Fitting an antibody to a carboxypeptidase regulatory-like domain

How does a binder cover small nonpolar side chains while accommodating the charges around them? That is the problem posed by this site on a carboxypeptidase regulatory-like domain-containing protein from Cupriavidus, where strands bearing valine and alanine lie among arginines and acidic residues. The binder is an antibody Fv. Every structure and every change in binding described here is a computed prediction, and none is a measurement.

Target sequence: MQSMLAIAARFNVRLTMVDARRGKPLGGATVVVASQEGRPMLHMTASGPLFYMRLKPGTYRLAVGYQGRDQMRDVVVAREPLELTFRLPVNTLEDDWLLCATPCPRR

Starting Fv: VH: QVQLQESGPGLVEPSGTLSLTCAVSGGSISSDAYWTWVRQTPGTGLEWIGEIDSSGSTKYNPSLKSRVTISVDKSKNQFSLKLSSVIAADTAAYYCARTEEKSGSIAYWGQGTLVTVSS VL: DIQMTQSPSSLSASVGDRVSITCRASQNIFFFVNWYQQKPGKAPKLLINAADKRASGVPSRVSGSGSGTDFTLTISSLQSEDFATYYCQQYLDLPWTFGQGTKVEIK

Folding the sequences together gives this model.
């Protein structure tokens, strides 16, 4: 995980991913952004619990995917920074054997 | 309202080149859109062939990439499809279309033209 | 390639019926699915974009839902103009791919 806290002021959309049950920080969630009209703009895996991005003002649909489950939010990006927390359900049995099917996120 | 119309030979000999043109009216081919080709057979259904954007950048279905060329003629407000080395499996209805850049949807379709590969 | 599998392949229904068509993606595509209607001898017509956004001119009886891998097109009260073939299409990753179609026939 990067020390994104030192550069957070450069980004106007700040996501935090945590375990729904205990609020534990989670890495490996997929972050997806689409325009209001539905165009794909971003599709990336967050290596840690923090994901920061810069979006022009406007309306977007965000989704965060983890262990086969997605959460979506329609959001408005304005001049003020947007901070969002995604509380993700975690299946501990799946966590026990979760392996990278492709090259893992960089160390 | 944007309208699209395919034209070209309906019969192509095996190993020849399928060549189609799409005329665009009611809008400019220089607009922000992806100018798209899709084909359809009763057996294989709808298949995306590829697209070209206003900068001339192309993307092709990997299954056809070695044989397909999509190009644009801005002076005629047209874009075209060439598919080389055709075989019987290339017999299909061919549609030109406009994919909206801002939504990713194929919102405008031509009426389609049947191209038969036969000797 | 992302495979899109529709079910059923065909169905028979009467005017006024509620019908549902499902589409399953071979991998998580979040909400990046479009639905099209096609009548014999005509080009496909866009109905739904981004899983649930109705295209202009599409009546409110036509709706889309789902996320992840499972998507549904629903016609809440079938009308005579709704007898057609319906296709889902993913637009997450190239190449864009379509389902094999579902034919809705009058009983």
């Amino acid at each position: 995980m990067q020390s994104m806290l030192a550069i957070a002021a450069r980004f106007n959309v700040r996501l935090t991913m945590v375990d729904a049950r205990r609020g534990k920080p989670l890495g490996g969630a997929t972050v997806v952004v689409a325009s209001q009209e539905g165009r794909p703009m971003l599709h990336m895996t967050a290596s840690g619990p923090l994901f920061y991005m810069r979006l022009k003002p406007g309306t977007y649909r965000l989704a965060v995917g983890y262990q086969g489950r997605d959460q979506m939010r329609d959001v408005v990006v304005a001049r003020e920074p947007l901070e969002l927390t995604f509380r993700l359900p975690v299946n501990t049995l799946e966590d026990d054997w979760l392996l990278c099917a492709t090259p893992c996120p960089r160390r | 309202q944007v309208q699209l119309q395919e034209s070209g030979p309906g019969l192509v000999e095996p190993s020849g080149t399928l060549s189609l043109t799409c005329a665009v009216s009611g809008g400019s081919i220089s607009s922000d859109a992806y100018w798209t080709w899709v084909r359809q057979t009763p057996g294989t259904g709808l298949e995306w062939i590829g697209e070209i954007d206003s900068s001339g950048s192309t993307k092709y279905n990997p299954s056809l990439k070695s044989r397909v060329t999509i190009s644009v003629d801005k002076s005629k407000n047209q874009f075209s499809l060439k598919l080389s080395s055709v075989i019987a499996a290339d017999t299909a209805a061919y549609y030109c279309a406009r994919t909206e850049e801002k939504s990713g949807s194929i919102a405008y379709w031509g009426q389609g033209t049947l191209v038969t590969v036969s000797s | 390639d992302i495979q899109m599998t529709q079910s059923p392949s065909s169905l028979s229904a009467s005017v006024g019926d509620r019908v549902s068509i499902t589409c399953r993606a071979s991998q998580n595509i979040f909400f990046f699915v479009n639905w099209y209607q096609q009548k014999p001898g005509k080009a496909p017509k866009l109905l739904i974009n981004a899983a649930d956004k109705r295209a202009s001119g599409v009546p409110s009886r036509v709706s889309g839902s789902g996320s992840g891998t499972d998507f549904t097109l629903t016609i809440s009260s079938l009308q005579s103009e709704d007898f057609a073939t319906y296709y889902c299409q993913q637009y997450l990753d190239l190449p864009w791919t379509f389902g094999q179609g579902t034919k809705v026939e009058i009983k």

The prefixes H: and L: mark the antibody's heavy and light chains, and residues without a prefix belong to the target. Numbering runs sequentially along each chain.

In the starting model, L:Phe30, L:Phe31 and L:Phe32 of CDR-L1 lie over the strands around Val32, while CDR-H3 meets the loop running from Gln36 to Pro40. Salt bridges join H:Glu101 to Arg39 and L:Asp52 to Arg61. Each mutant is built on, and compared with, the best design so far, called the current lead.

1. H:Lys102→Pro replaces a CDR-H3 residue that rests against Glu37 and hydrogen-bonds through its backbone to Ser35. The prediction is weakened binding relative to the current lead, which stays. The mutant cannot be placed reliably on the target, so its contacts are unknown. Proline lacks an amide hydrogen and restricts the backbone, either of which could disturb this loop.

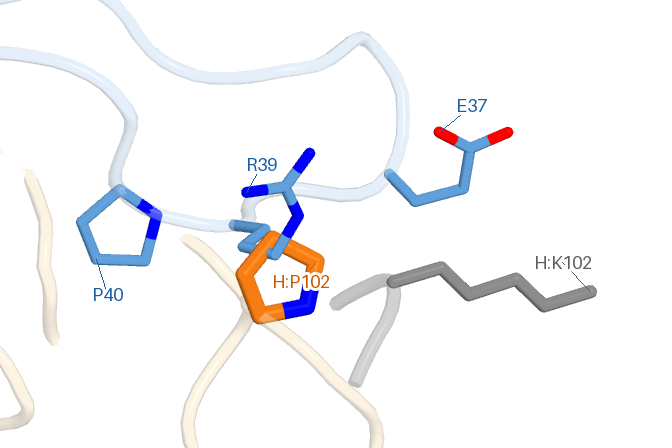
H:Lys102→Pro is laid onto the earlier design's pose near Glu37, Arg39 and Pro40, with the old side chain gray, the new one orange and target residues blue. Each close-up shows one of several predicted models, with close polar atoms joined by dashes; the discussion ignores those that don't recur across predictions.

2. H:Tyr34→Leu + L:Asp93→Glu alters residues in CDR-H1 and CDR-L3 that have no lasting contact with the target. Introduce the pair and you get essentially no shift in predicted binding, so neither is kept. The new side chains also make no stable contact, which probably explains the result.

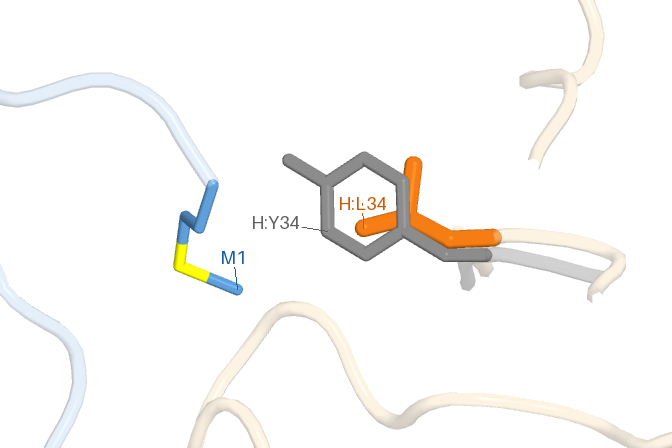
H:Tyr34→Leu is shown with the target's Met1.

3. H:Gly104→Trp + L:Phe30→Tyr changes a CDR-H3 glycine with no regular target contact and a ring that touches Thr30, Val32, His43 and Asp70. The modeled complex suggests that the pair greatly tightens binding, and this mutant becomes the current lead. H:Trp104 lies against Arg39 and Pro40, while L:Tyr30 keeps the old contacts except Thr30. A broad indole suits proline's ring and arginine's flat tip, making it a plausible source of the gain, but the two replacements are not tested separately.

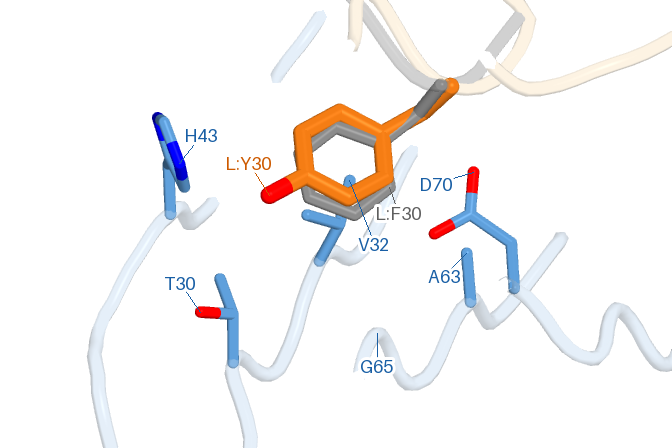
L:Phe30→Tyr is shown among Thr30, Val32, His43 and Asp70.

4. L:Lys53→Pro removes a CDR-L2 lysine that hydrogen-bonds to the backbone of Gln36 and sits near the like charge of Arg61. Predicted engagement of the target wanes sharply, and the lysine stays. Proline makes no lasting contact and L:Phe31 leaves Val32, although H:Lys102 gains a backbone hydrogen bond with Arg39. The lost bond and a constrained loop may outweigh any relief from charge repulsion.

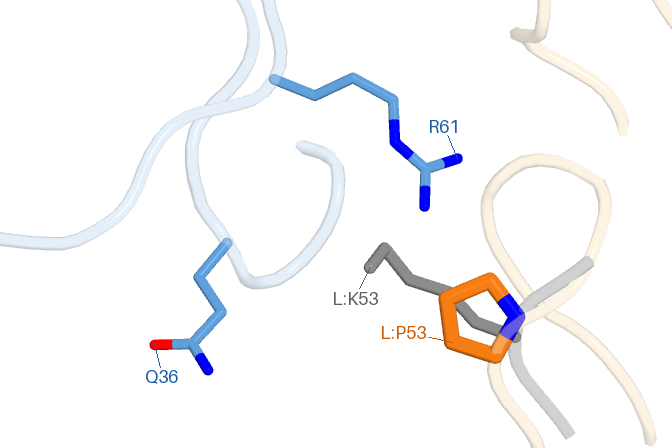
L:Lys53→Pro is shown beside Gln36 and Arg61.

5. H:Glu101→Arg + H:Trp104→Tyr changes both the salt-bridge partner of Arg39 and the ring covering Arg39 and Pro40. The mutant shows a predicted loss of affinity and is dropped. Tyrosine reaches the same residues as tryptophan, but H:Arg101 only grazes Arg39. Again H:Lys102 gains a backbone bond with Arg39 and L:Phe31 leaves Val32. Swapping an attractive charge for a repulsive one is a likely cost, though the smaller ring may contribute.

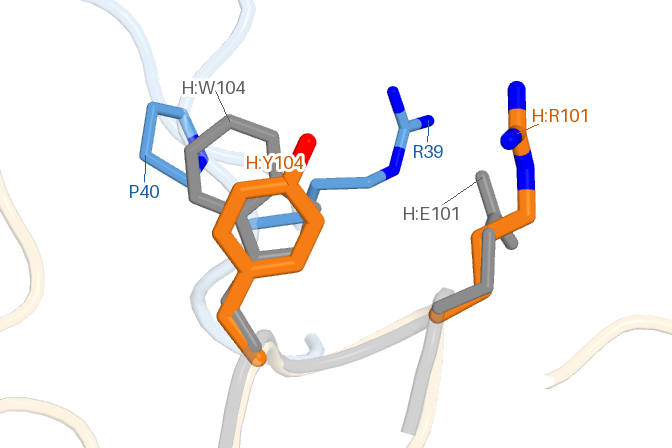
H:Glu101→Arg + H:Trp104→Tyr is shown with Arg39 and Pro40.

6. H:Gly56→Glu + L:Ala55→Gln enlarges residues in CDR-H2 and CDR-L2 that have no consistent target partner. The bottom line is that predicted binding is about the same, and the current lead stands. Neither new residue settles against the target, so their polar groups presumably face water.

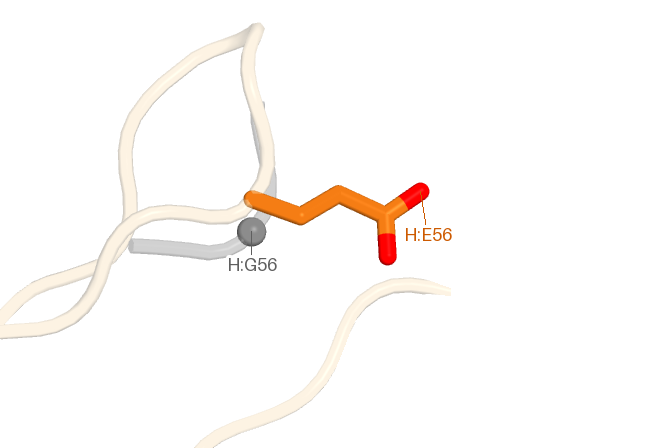
H:Gly56→Glu is shown with no target residue near enough to draw.

7. L:Phe31→Asn replaces a ring spanning Val32, Ala34, Arg61, Ala63 and Met72. The computed call is greatly weakened binding, and the replacement is rejected. No dependable complex emerges for inspection, but a short polar amide seems a poor cover for this largely nonpolar patch.

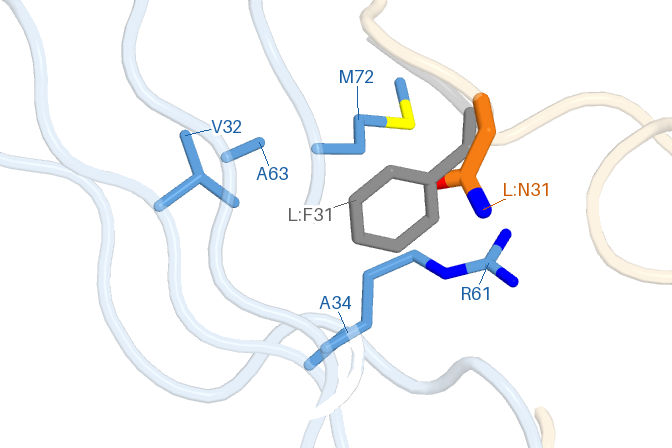
L:Phe31→Asn is shown with Val32, Ala34, Arg61, Ala63 and Met72.

8. H:Lys102→Phe + L:Tyr30→Leu changes the lysine lying against Glu37 and the ring touching Val32, His43 and Asp70. Make both replacements and you get a steep decline in predicted binding, so neither is carried forward. H:Phe102 still meets Glu37, L:Leu30 trades His43 for Met72, and neighboring L:Phe31 loses Val32 and Ala63. Disturbed CDR-L1 packing, the loss of a positive charge beside Glu37, or both could be responsible.

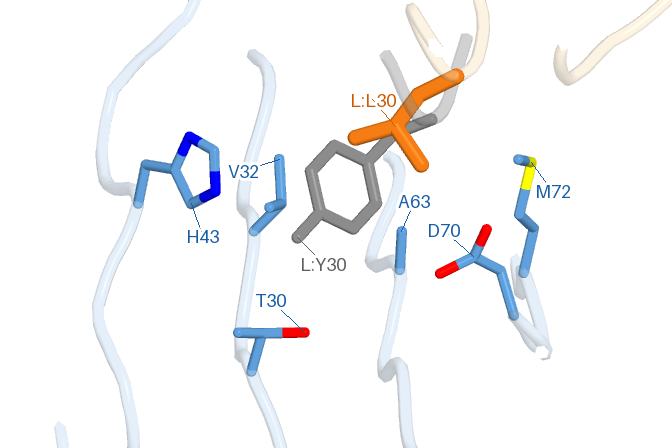
L:Tyr30→Leu is shown among Val32, His43, Asp70 and Met72.

9. H:Lys102→Gln + L:Lys53→Ser neutralizes the lysine beside Glu37 and the one bonded to the Gln36 backbone. The model suggests much looser binding than in the current lead, which is retained. H:Gln102 keeps contact with Glu37, whereas L:Ser53 loses the hydrogen bond and merely brushes Arg61. Serine may be too short to reach Gln36, though its effect cannot be separated from the heavy-chain change.

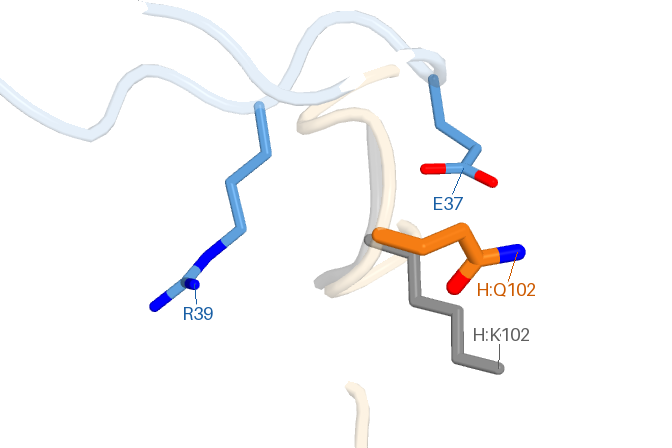
H:Lys102→Gln is shown near Glu37 and Arg39.

10. L:Phe31→Tyr adds a hydroxyl to the ring seated on Val32, Ala34, Arg61, Ala63 and Met72. Modeled engagement falls markedly, and phenylalanine stays. Tyrosine hydrogen-bonds to the backbones of Ala34 and Arg61 but loses Val32. The new bonds may not repay the cost of stripping water from the hydroxyl and shifting the ring to make room for it.

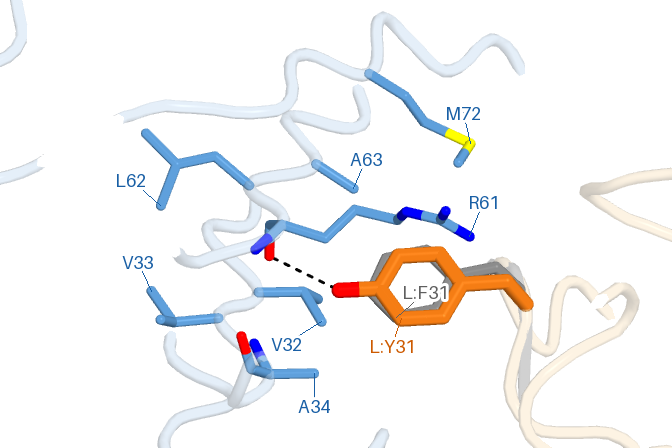
L:Phe31→Tyr is shown with Val32, Ala34, Arg61, Ala63 and Met72.

11. L:Ala50→Leu enlarges a CDR-L2 residue whose backbone hydrogen-bonds to Arg61. The result is a predicted gain in affinity, and this mutant becomes the current lead. Leucine keeps that bond and nestles against Ala34, Gly38 and Arg61, probably filling space that alanine leaves open. Elsewhere, L:Phe31 reaches Leu62. In CDR-H3, H:Lys102 and H:Ser103 leave Glu37, while Arg39 gains packing from H:Glu101 and a backbone bond with H:Lys102.

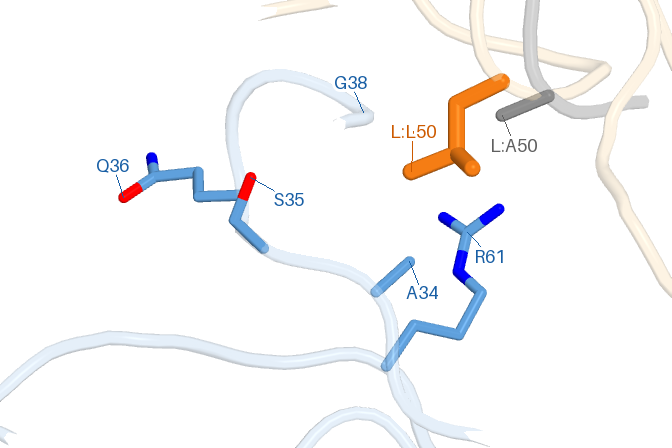
L:Ala50→Leu is shown among Ala34, Gly38 and Arg61.

12. H:Trp104→Glu + L:Leu50→Ala replaces the indole, which now touches Arg39, Pro40 and Arg107, and the leucine against Ala34, Gly38 and Arg61. The upshot is far poorer predicted binding, and both are discarded. H:Glu104 touches only Pro40, L:Ala50 keeps only its backbone bond, and H:Glu101 loses its salt bridge. CDR-H3 returns to Glu37, and L:Tyr30 hydrogen-bonds to His43. Undoing the leucine likely explains part of the drop, and an acid near the arginines apparently cannot stand in for the indole.

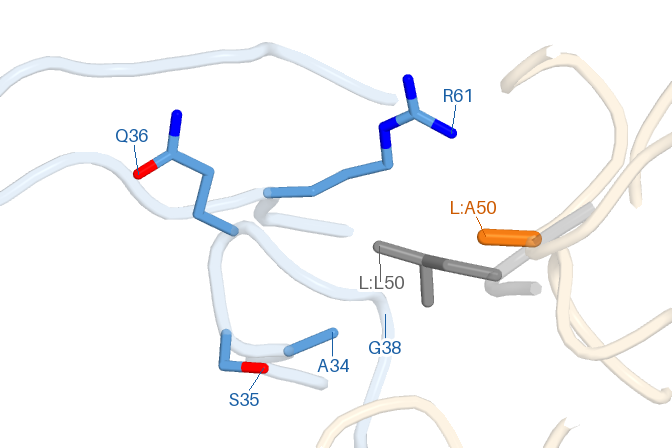
L:Leu50→Ala is shown among Ala34, Gly38 and Arg61.

13. L:Phe32→Trp enlarges a ring that contacts Val32, Ala34 and Pro40. The prediction is much weaker binding relative to the current lead, which stays. Tryptophan keeps Val32 and Pro40 but loses Ala34, suggesting that the larger ring cannot sit as closely in this space.

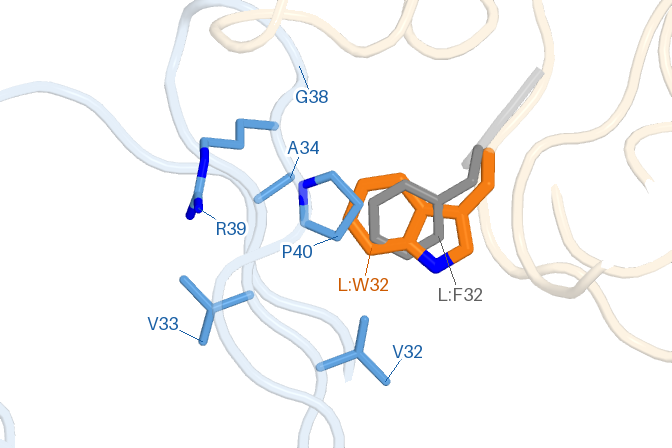
L:Phe32→Trp is shown with Val32, Ala34 and Pro40.

14. L:Tyr30→Ser removes a ring that now rests on Val32 and Asp70. Introduce it and you get a decline in predicted binding, so tyrosine is retained. Serine touches only Val32. L:Leu92 gains contact with His43, but L:Ser67 leaves Met72 and H:Glu101 loses its packing against Arg39. The small side chain probably covers too little of the strand surface.

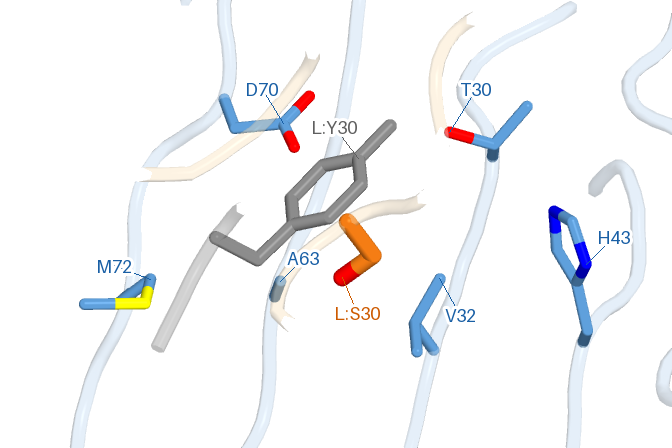
L:Tyr30→Ser is shown among Val32, His43, Asp70 and Met72.

15. H:Trp104→Leu + L:Tyr91→Gln replaces the indole on Arg39, Pro40 and Arg107, along with a CDR-L3 tyrosine that touches Pro40 and hydrogen-bonds to the Gly38 backbone. The modeled complex points to far looser binding, and the pair is dropped. H:Leu104 retains only Pro40, and L:Gln91 hardly reaches Gly38. Packing also thins at H:Glu101, L:Phe31 and L:Leu50. Losing aromatic cover around Pro40 is a plausible cause, with each replacement's share unknown.

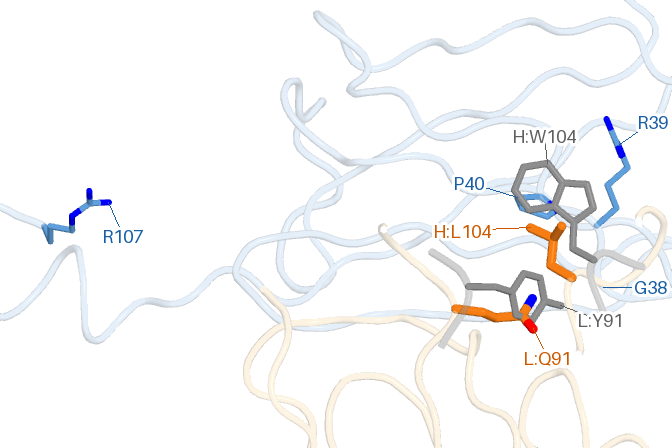
H:Trp104→Leu + L:Tyr91→Gln is shown with Gly38, Arg39, Pro40 and Arg107.

16. L:Tyr91→Gly + L:Leu92→Tyr removes the ring at Gly38 and Pro40 and adds one where leucine only skims His43. Predicted engagement wanes greatly, and the current lead is kept. The mutant's placement is too uncertain for contacts to explain this. A ring next door may be unable to replace L:Tyr91, and glycine could also loosen the loop.

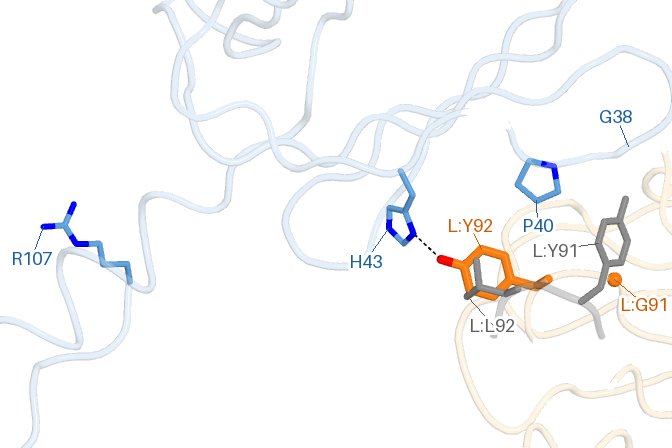
L:Tyr91→Gly + L:Leu92→Tyr is shown with Gly38, Pro40, His43 and Arg107.

The best design overall is mutant 11, carrying H:Gly104→Trp + L:Phe30→Tyr + L:Ala50→Leu. It is predicted to bind far better than the starting Fv, and its interface is modeled with confidence.

Final Fv: VH: QVQLQESGPGLVEPSGTLSLTCAVSGGSISSDAYWTWVRQTPGTGLEWIGEIDSSGSTKYNPSLKSRVTISVDKSKNQFSLKLSSVIAADTAAYYCARTEEKSWSIAYWGQGTLVTVSS VL: DIQMTQSPSSLSASVGDRVSITCRASQNIYFFVNWYQQKPGKAPKLLINLADKRASGVPSRVSGSGSGTDFTLTISSLQSEDFATYYCQQYLDLPWTFGQGTKVEIK

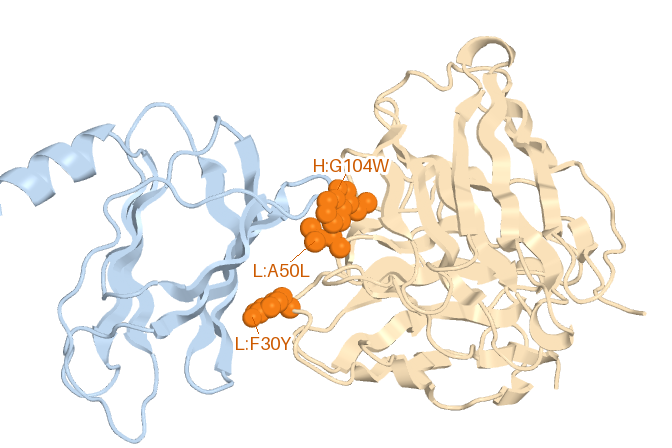
The whole final complex is shown with the target pale blue, the binder pale orange and the side chains that differ from the start as orange spheres.

Over the target's strands, the predictions favor closely fitted aromatic rings. L:Phe31 and L:Phe32 appear especially exacting, since even tyrosine at the first or tryptophan at the second is costly. L:Tyr30 fares better than serine, and L:Leu50 fills the space beside Ala34 and Arg61 better than alanine.

Along the target's loop, the favored design puts H:Trp104 and L:Tyr91 around Pro40, pairs acidic H:Glu101 with Arg39, and keeps the long side chains of H:Lys102 and L:Lys53. Much of that evidence comes from paired replacements, so the individual preferences are less certain. The predictions argue against proline at either lysine, a positive charge in place of H:Glu101, and trading snug nonpolar packing for extra hydrogen bonds. Replacements that never reach the target bring no predicted benefit.